Designing a minibinder for an XRE family transcriptional regulator

Target, an XRE family regulator from Cytophagales (possibly one domain): MSDITEQVGALIREARKAKGLSQEELAKLMGVTKAAISGYETGKQNLTVGTLYKVSIALNLPLKISLG

Starting binder, 81 residues: MKYAKARETYYDENGEVVAIILSFYEDGEKVFSFEFYDPEKKPKVVKEFEFIEISEDDMSDKDKKLFEEYLKFAKEEAKKQ

The predicted pose of the binder on its target:
């Protein structure tokens, strides 16, 4: 039902899986806990643009945000 | 007012993910998107697609605020050269 945070979290999860990383491995790259990664991916924590950008850097997978 | 979300995963000919796009719609029009992508590859095929439509009355206050923040950021990005 609360759909935007879950969908953005799913975007993070799919990007991580595309790079073949576990949640633990992404957590290490970002300097956070595994629980924080789980919270992002399930949409339970802050999903700011800043967080998305940090994920893109950690995954070496550019993030493009577009209008239209 | 109706909002919608679409998630698309693009694959190359080898089955590897080359782009993942989350797009947001307002009243049937795409207003912004987030894309993780591999700049060295071009997508060939959409292999996974999910589209979800939701009325404004079903959105939480948190979701509405996030939508607005994301849209604001997308507008600022569009102004850059």
């Amino acid at each position: 039902m609360s759909d935007i945070t879950e969908q953005v979290g799913a975007l993070i999860r799919e990007a991580r899986k595309a790079k073949g990383l576990s949640q633990e491995e992404l957590a290490k790259l970002m300097g956070v806990t595994k629980a924080a990664i789980s919270g992002y991916e399930t949409g339970k924590q802050n999903l700011t643009v800043g967080t998305l950008y940090k994920v893109s850097i950690a995954l070496n997978l550019p993030l493009k945000i577009s209008l239209g | 007012m109706k909002y919608a979300k679409a998630r698309e995963t693009y694959y190359d000919e080898n089955g590897e993910v080359v782009a993942i796009i989350l797009s947001f719609y307002e009243d049937g029009e795409k207003v912004f998107s987030f894309e993780f992508y591999d700049p060295e590859k071009k997508p060939k095929v959409v292999k996974e697609f999910e589209f979800i439509e939701i009325s404004e009355d079903d959105m939480s206050d948190k979701d509405k605020k996030l939508f607005e923040e994301y849209l604001k950021f997308a507008k600022e990005e569009a102004k850059k050269q």

The site combines a helical surface, including target I4, V8, L11, V49 and L52, with a strand running from target L63 to L67. The binder's third strand pairs with that strand, while its sheet and helix cover the neighbouring surface. Nothing here is measured: all structures and changes in binding are computed.

Target residues are always marked "target"; all others belong to the binder. Each mutant is compared with the parent sequence, the best design so far, which changes only where stated.

1. Problem: Strand residue F32 grazes target S66 to G68, and helix residue L66 rests on target I4 and T5. What follows from F to L at position 32 and L to H at position 66? Solution: Predicted affinity is about unchanged. L32 remains marginal, while H66 trades target I4 for N46 and L47, hydrogen bonding to the latter's backbone. Gains and losses may cancel.

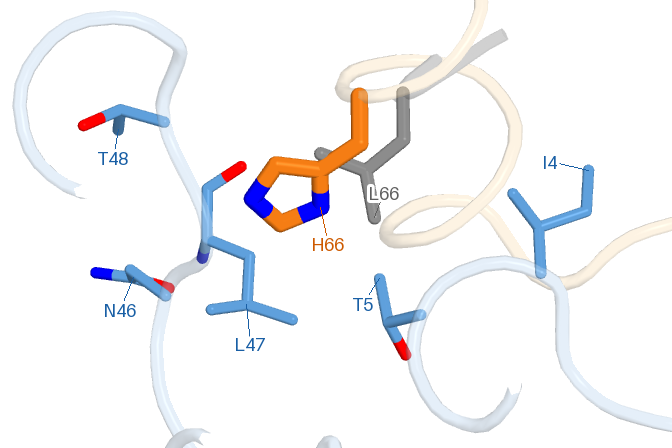
L to H at position 66 near target I4, T5, N46 and L47, with the old side chain gray, the new orange and the target blue. The close-ups each come from a single predicted structure, whose polar contacts are dashed; the text counts only contacts that most of the models share.

2. Problem: Strand residue I21 has no steady target contact, and helix residue F67 leans on target I4. What do I to V at position 21 and F to H at position 67 do? Solution: Predicted affinity increases, and this mutant becomes the parent sequence. V21 only brushes target L11, and H67 target I4, so the contacts leave the gain unexplained.

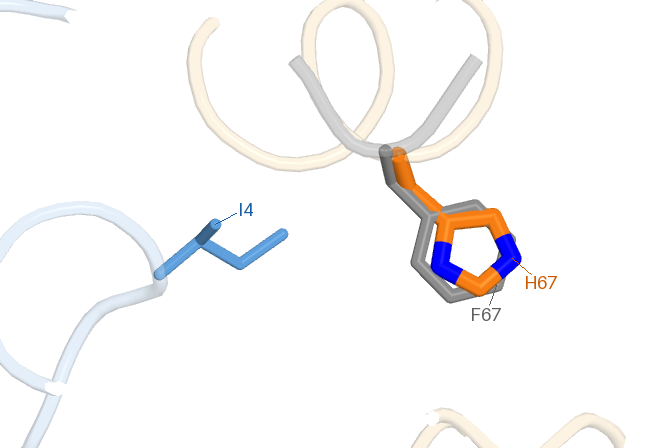
F to H at position 67, beside target I4.

3. Problem: In the sheet, F24 touches target I4, and F34 meets target L11, L52 and I65. How do F to W at position 24 and F to L at position 34 fare? Solution: The mutant is a poorer predicted binder. W24 keeps its contact, while L34 exchanges target L52 for V8. Leucine's shorter reach or tryptophan's bulk could be responsible.

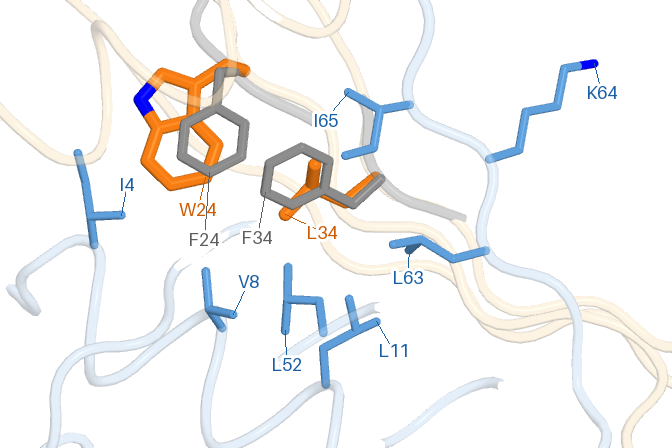
F to W at position 24 and F to L at position 34, with target I4, L11, L52 and I65.

4. Problem: In the sheet, I20 covers target L11, E14 and A15, and F49 lacks steady contact; helix residue K62 skims target D3, T5 and N46. What comes of I to V at position 20, F to L at position 49 and K to N at position 62? Solution: This is a better predicted binder, and all three mutations carry forward. V20 keeps the same partners, L49 brushes target E14, and N62 hydrogen bonds to target N46. That pairing of amides may help, though it is not tested alone.

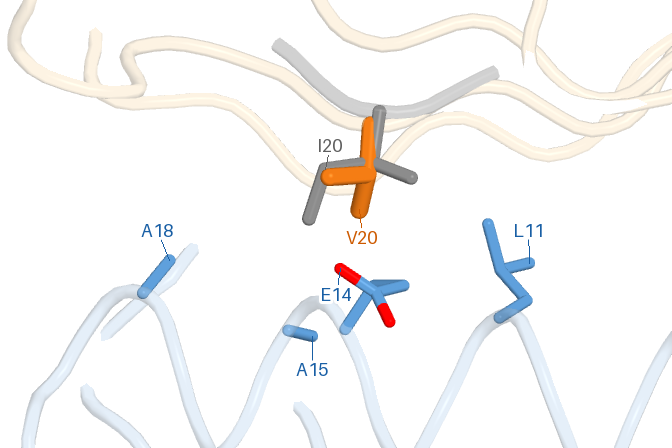
I to V at position 20, near target L11, E14 and A15.

5. Problem: On the pairing strand, K30 touches target G68, and F34 sits against target L52 and I65. What happens with K to R at position 30 and F to R at position 34? Solution: Predicted affinity decreases sharply. The binder cannot be placed reliably, so its new contacts are unknown. A plausible cause is the cost of burying R34's charge among hydrophobic residues.

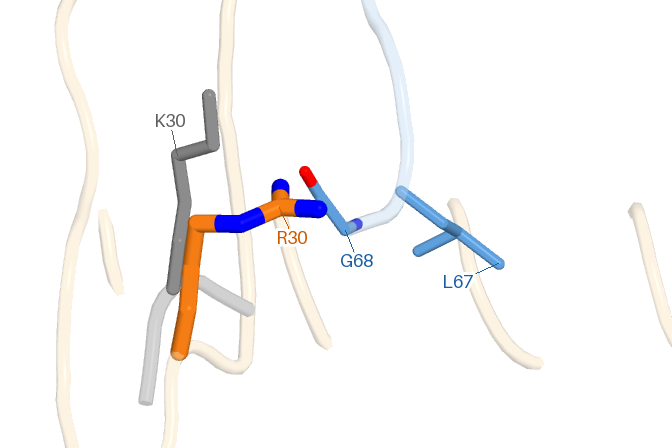
K to R at position 30, overlaid on the parent's pose beside target L67 and G68.

6. Problem: F34 contacts target L52 and I65, while loop residue M59 grazes target I4. What is the effect of F to L at position 34 and M to I at position 59? Solution: A much poorer predicted binder results. L34 loses target L52, and neither I59 nor Y70 holds target I4. Looser hydrophobic packing in both places may contribute.

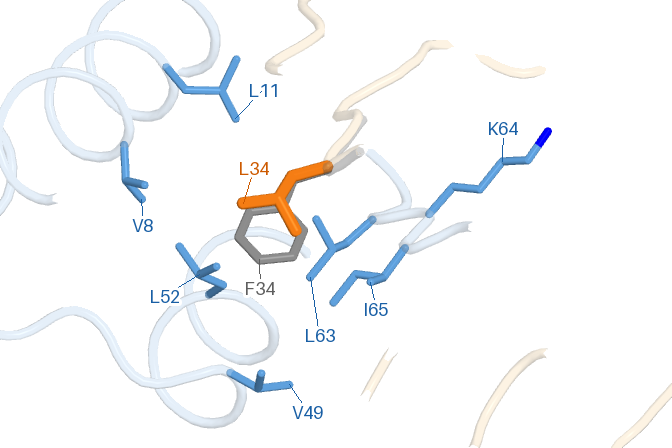
F to L at position 34, among target V8, L11, L52 and I65.

7. Problem: In the sheet, R7 hydrogen bonds to target Q7 and touches target A10; I52 lies against target D3 and Q7. What follows from R to L at position 7 and I to S at position 52? Solution: Predicted affinity increases, and both mutations enter the parent sequence. L7 covers target A10 and L11, while S52 hydrogen bonds to target D3 and Q7. Each seems suited to its surroundings, nonpolar for leucine and polar for serine, but their contributions cannot be separated.

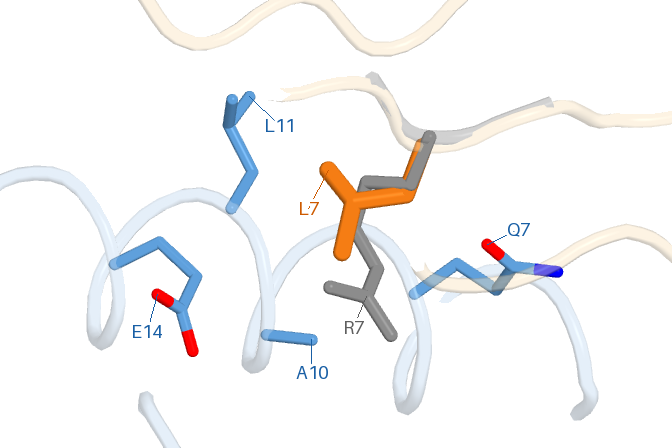
R to L at position 7, near target Q7, A10 and L11.

8. Problem: On the helix, Y70 contacts target I4, V8 and V49 and hydrogen bonds to the target L47 backbone; F73 covers target V49, Y53 and I65. How do Y to L at position 70 and F to A at position 73 fare? Solution: Predicted affinity decreases. L70 makes only glancing contacts, without the hydrogen bond, and A73 reaches just target V49. The smaller side chains probably leave this surface underfilled.

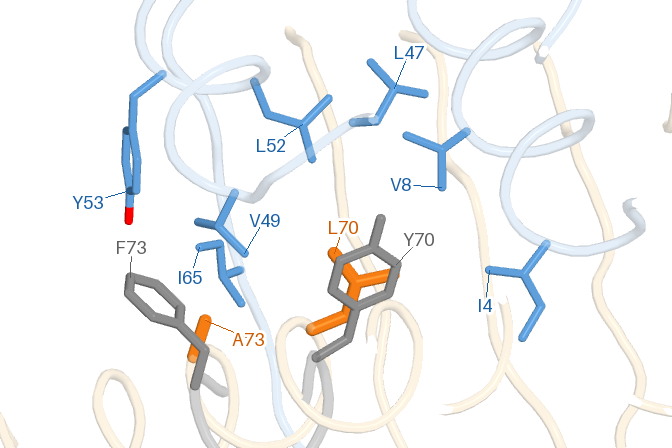
Y to L at position 70 and F to A at position 73, with target L47, V49, Y53 and I65.

9. Problem: K30 meets target G68, and Y70 spans target I4, V8, L47 and V49. What do K to A at position 30 and Y to H at position 70 do? Solution: They make a far poorer predicted binder. A30 hardly reaches target G68, and H70 keeps the backbone hydrogen bond but loses the packing. That bond alone may be insufficient.

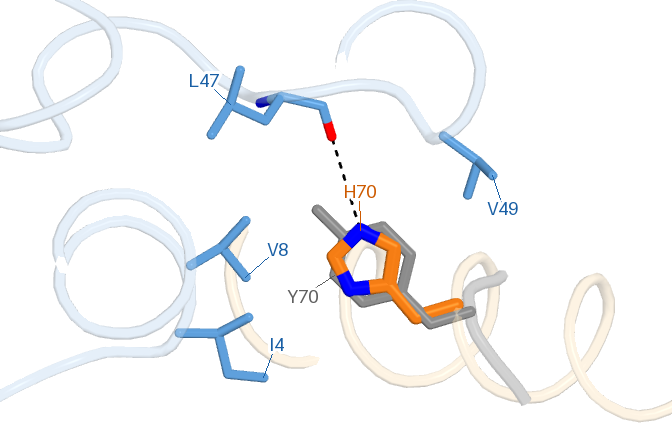
Y to H at position 70, near target I4, V8, L47 and V49.

10. Problem: F34 touches target L11, L52 and I65, and strand residue E50 skims target Q7. What comes of F to L at position 34 and E to S at position 50? Solution: Predicted affinity holds roughly level. L34 loses target L52, and S50 takes over from S52 in hydrogen bonding to target Q7. Either leucine costs little here or the serine compensates.

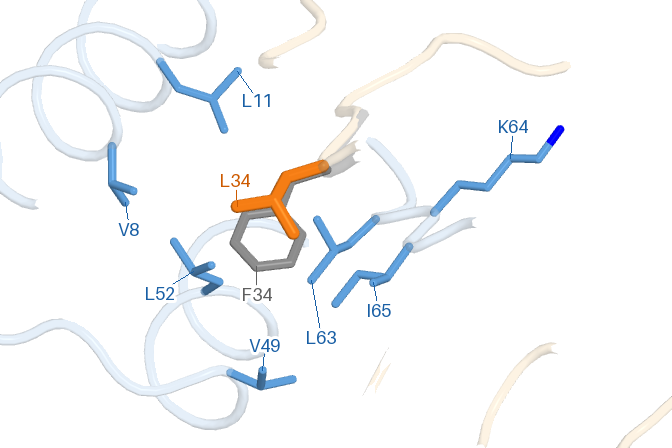
F to L at position 34, facing target L11, L52 and I65.

11. Problem: F32 rests on target L67, and E35 pairs backbone to backbone with target K64. What happens with F to I at position 32 and E to Q at position 35? Solution: There is a large decrease in predicted affinity. I32 shifts to target I65, Q35 preserves the pairing, and S52 loses its hydrogen bonds to the target. These changes do not clearly explain so large a drop.

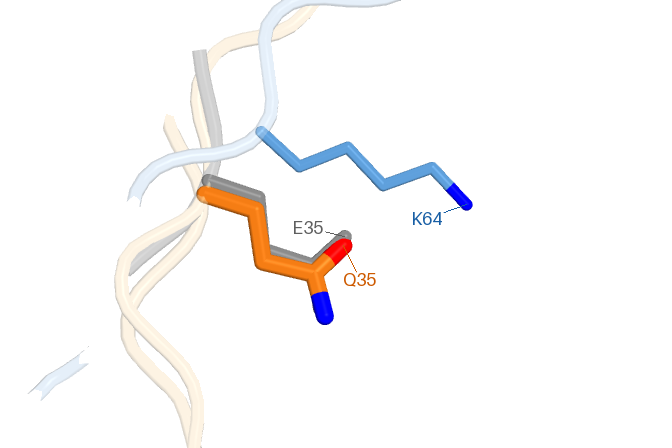
E to Q at position 35, beside target K64.

12. Problem: L7 covers target A10 and L11, and F34 meets target L11, L52 and I65. What follows from L to M at position 7 and F to L at position 34? Solution: The mutant is a much poorer predicted binder. M7 keeps the same partners, while L34 again loses target L52. Since mutant 10 tolerates that loss, methionine's flexibility or the absence of S50 may also matter.

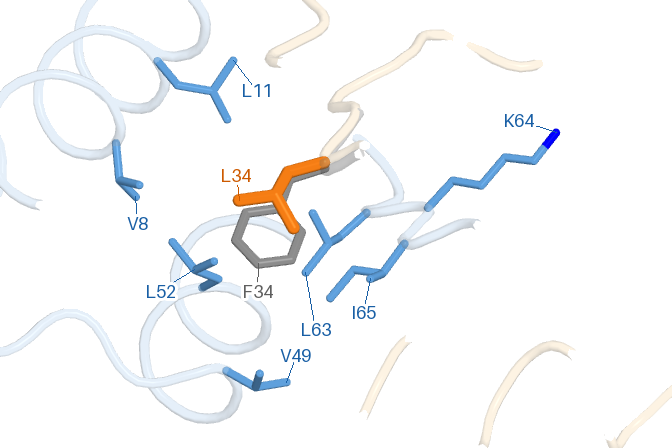
F to L at position 34, with target L11, L52 and I65.

13. Problem: Strand residue Y25 lacks steady contact, F34 touches target L11, L52 and I65, and Y70 spans target I4, V8, L47 and V49. How do Y to F at position 25, F to L at position 34 and Y to L at position 70 fare? Solution: Predicted affinity decreases steeply. F25 stays out of contact, L34 loses target L52, and L70 only skims the surface, without a hydrogen bond. Removing two neighbouring rings probably loosens the interface core.

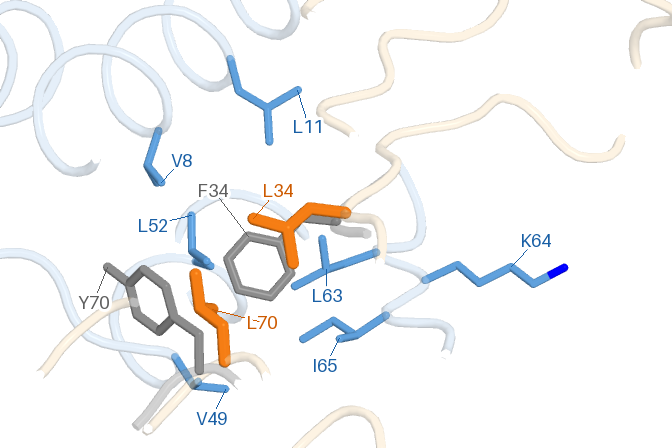
F to L at position 34 and Y to L at position 70, near target V8, V49, L52 and I65.

14. Problem: L49 now lies against target E14, and F73 against target V49, Y53 and I65. What do L to F at position 49 and F to Y at position 73 do? Solution: They give a poorer predicted binder. F49 loses steady contact, and Y73 retains only target V49. The added hydroxyl may fit this largely nonpolar patch badly, though either mutation could be responsible.

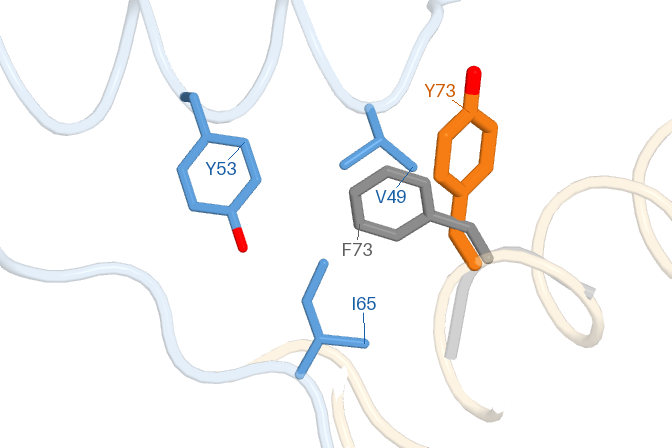
F to Y at position 73, beside target V49, Y53 and I65.

15. Problem: F32 contacts target L67, and helix residue A74 grazes target I65 to L67. What comes of F to E at position 32 and A to V at position 74? Solution: Predicted affinity decreases greatly, and no reliable bound arrangement emerges. A charge beside target L67, or crowding by valine, might disrupt the fit along the strand.

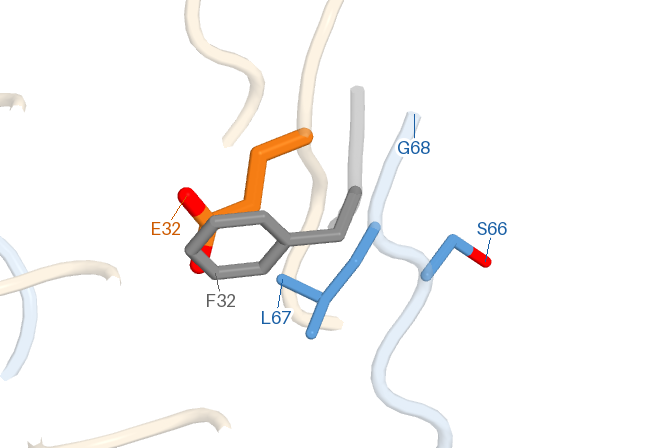
F to E at position 32, with target S66, L67 and G68.

16. Problem: On the first strand, K5 forms a salt bridge with target D3 and touches target I4 and Q7, while T9 lacks steady contact; helix residue E77 brushes target Y53 and I65. What follows from K to M at position 5, T to E at position 9 and E to A at position 77? Solution: Predicted affinity scarcely changes. M5 keeps the packing without the salt bridge, E9 approaches the like-charged target E14, and A77 grazes target I65. The salt bridge appears dispensable in this combination.

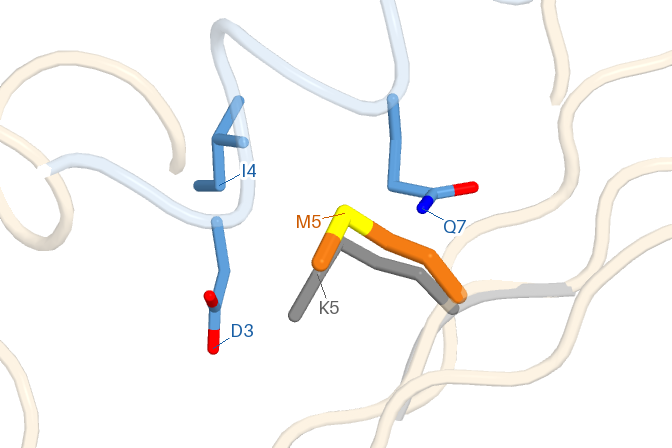
K to M at position 5, near target D3, I4 and Q7.

17. Problem: L7 touches target A10 and L11, and F73 covers target V49, Y53 and I65. What happens with L to Y at position 7 and F to I at position 73? Solution: The result is a far poorer predicted binder. Y7 keeps its partners and hydrogen bonds to their backbone, but I73 reaches only target V49. Lost packing, or strain from fitting tyrosine, may outweigh the new bonds.

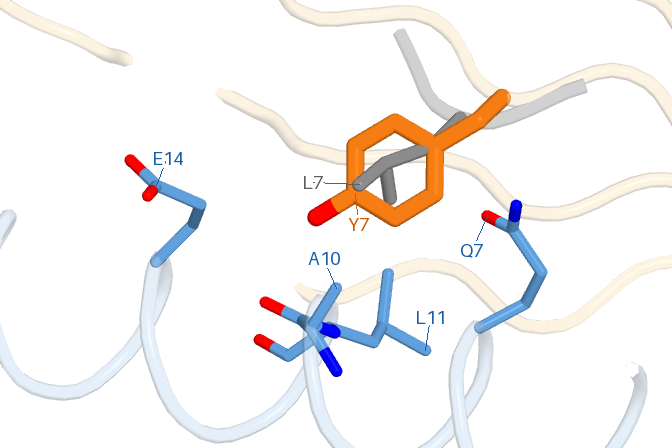
L to Y at position 7, beside target A10, L11 and E14.

18. Problem: L49 meets target E14, and Y70 spans target I4, V8, L47 and V49. How do L to R at position 49 and Y to W at position 70 fare? Solution: Predicted affinity decreases. R49 finds no steady partner, despite the opposite charge on target E14. W70 lies against target V8, L47, T48, V49 and L52 but gives up target I4 and the hydrogen bond, suggesting that bulk cannot replace tyrosine's fit.

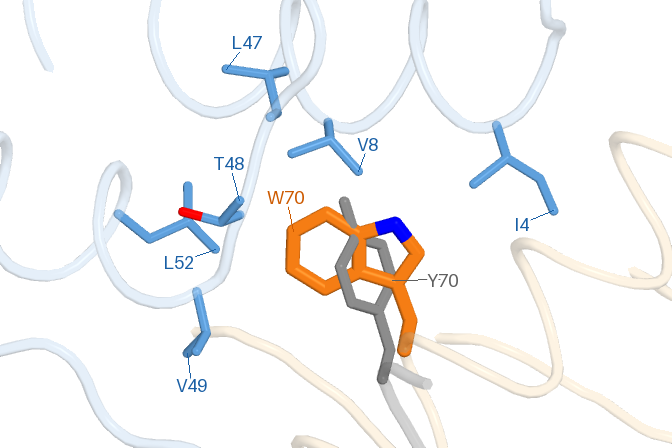
Y to W at position 70, among target V8, L47, T48, V49 and L52.

The best design is mutant 7, a far better predicted binder than the start, with a confidently modelled interface. It carries V21 and H67 from mutant 2, V20, L49 and N62 from mutant 4, and its own L7 and S52.

Final binder: MKYAKALETYYDENGEVVAVVLSFYEDGEKVFSFEFYDPEKKPKVVKELEFSEISEDDMSDNDKKLHEEYLKFAKEEAKKQ

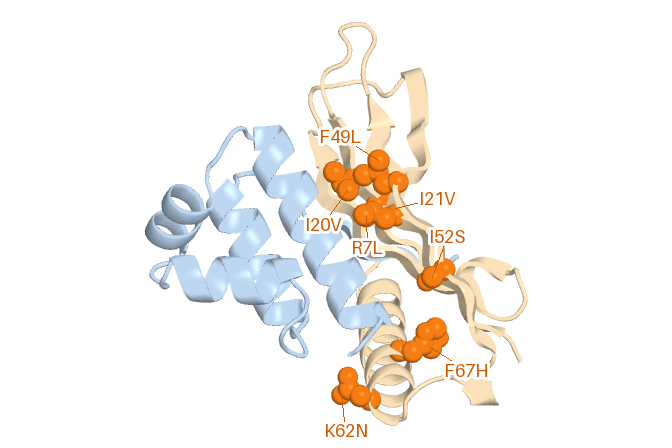
The final complex, with the target pale blue, the binder pale orange and side chains that differ from the start as orange spheres.

The predictions favor a binder that pairs the backbone of positions 31, 33, 35 and 37 with the target strand and covers the adjoining hydrophobic surface with L22, F34, F36, Y70 and F73. Because mutations always come in groups, individual preferences are inferences. Phenylalanine seems best at position 34, reaching target L52, and at position 73, spanning target V49, Y53 and I65. Tyrosine at position 70 supplies both packing and a hydrogen bond. Around this core, the predictions favor aliphatic side chains at positions 7, 20 and 49, and small hydrogen-bonding ones at positions 52 and 62. They argue against charges at positions 32 and 34, against replacing Y70 or F73, and against leucine at position 34, which breaks even only alongside S50.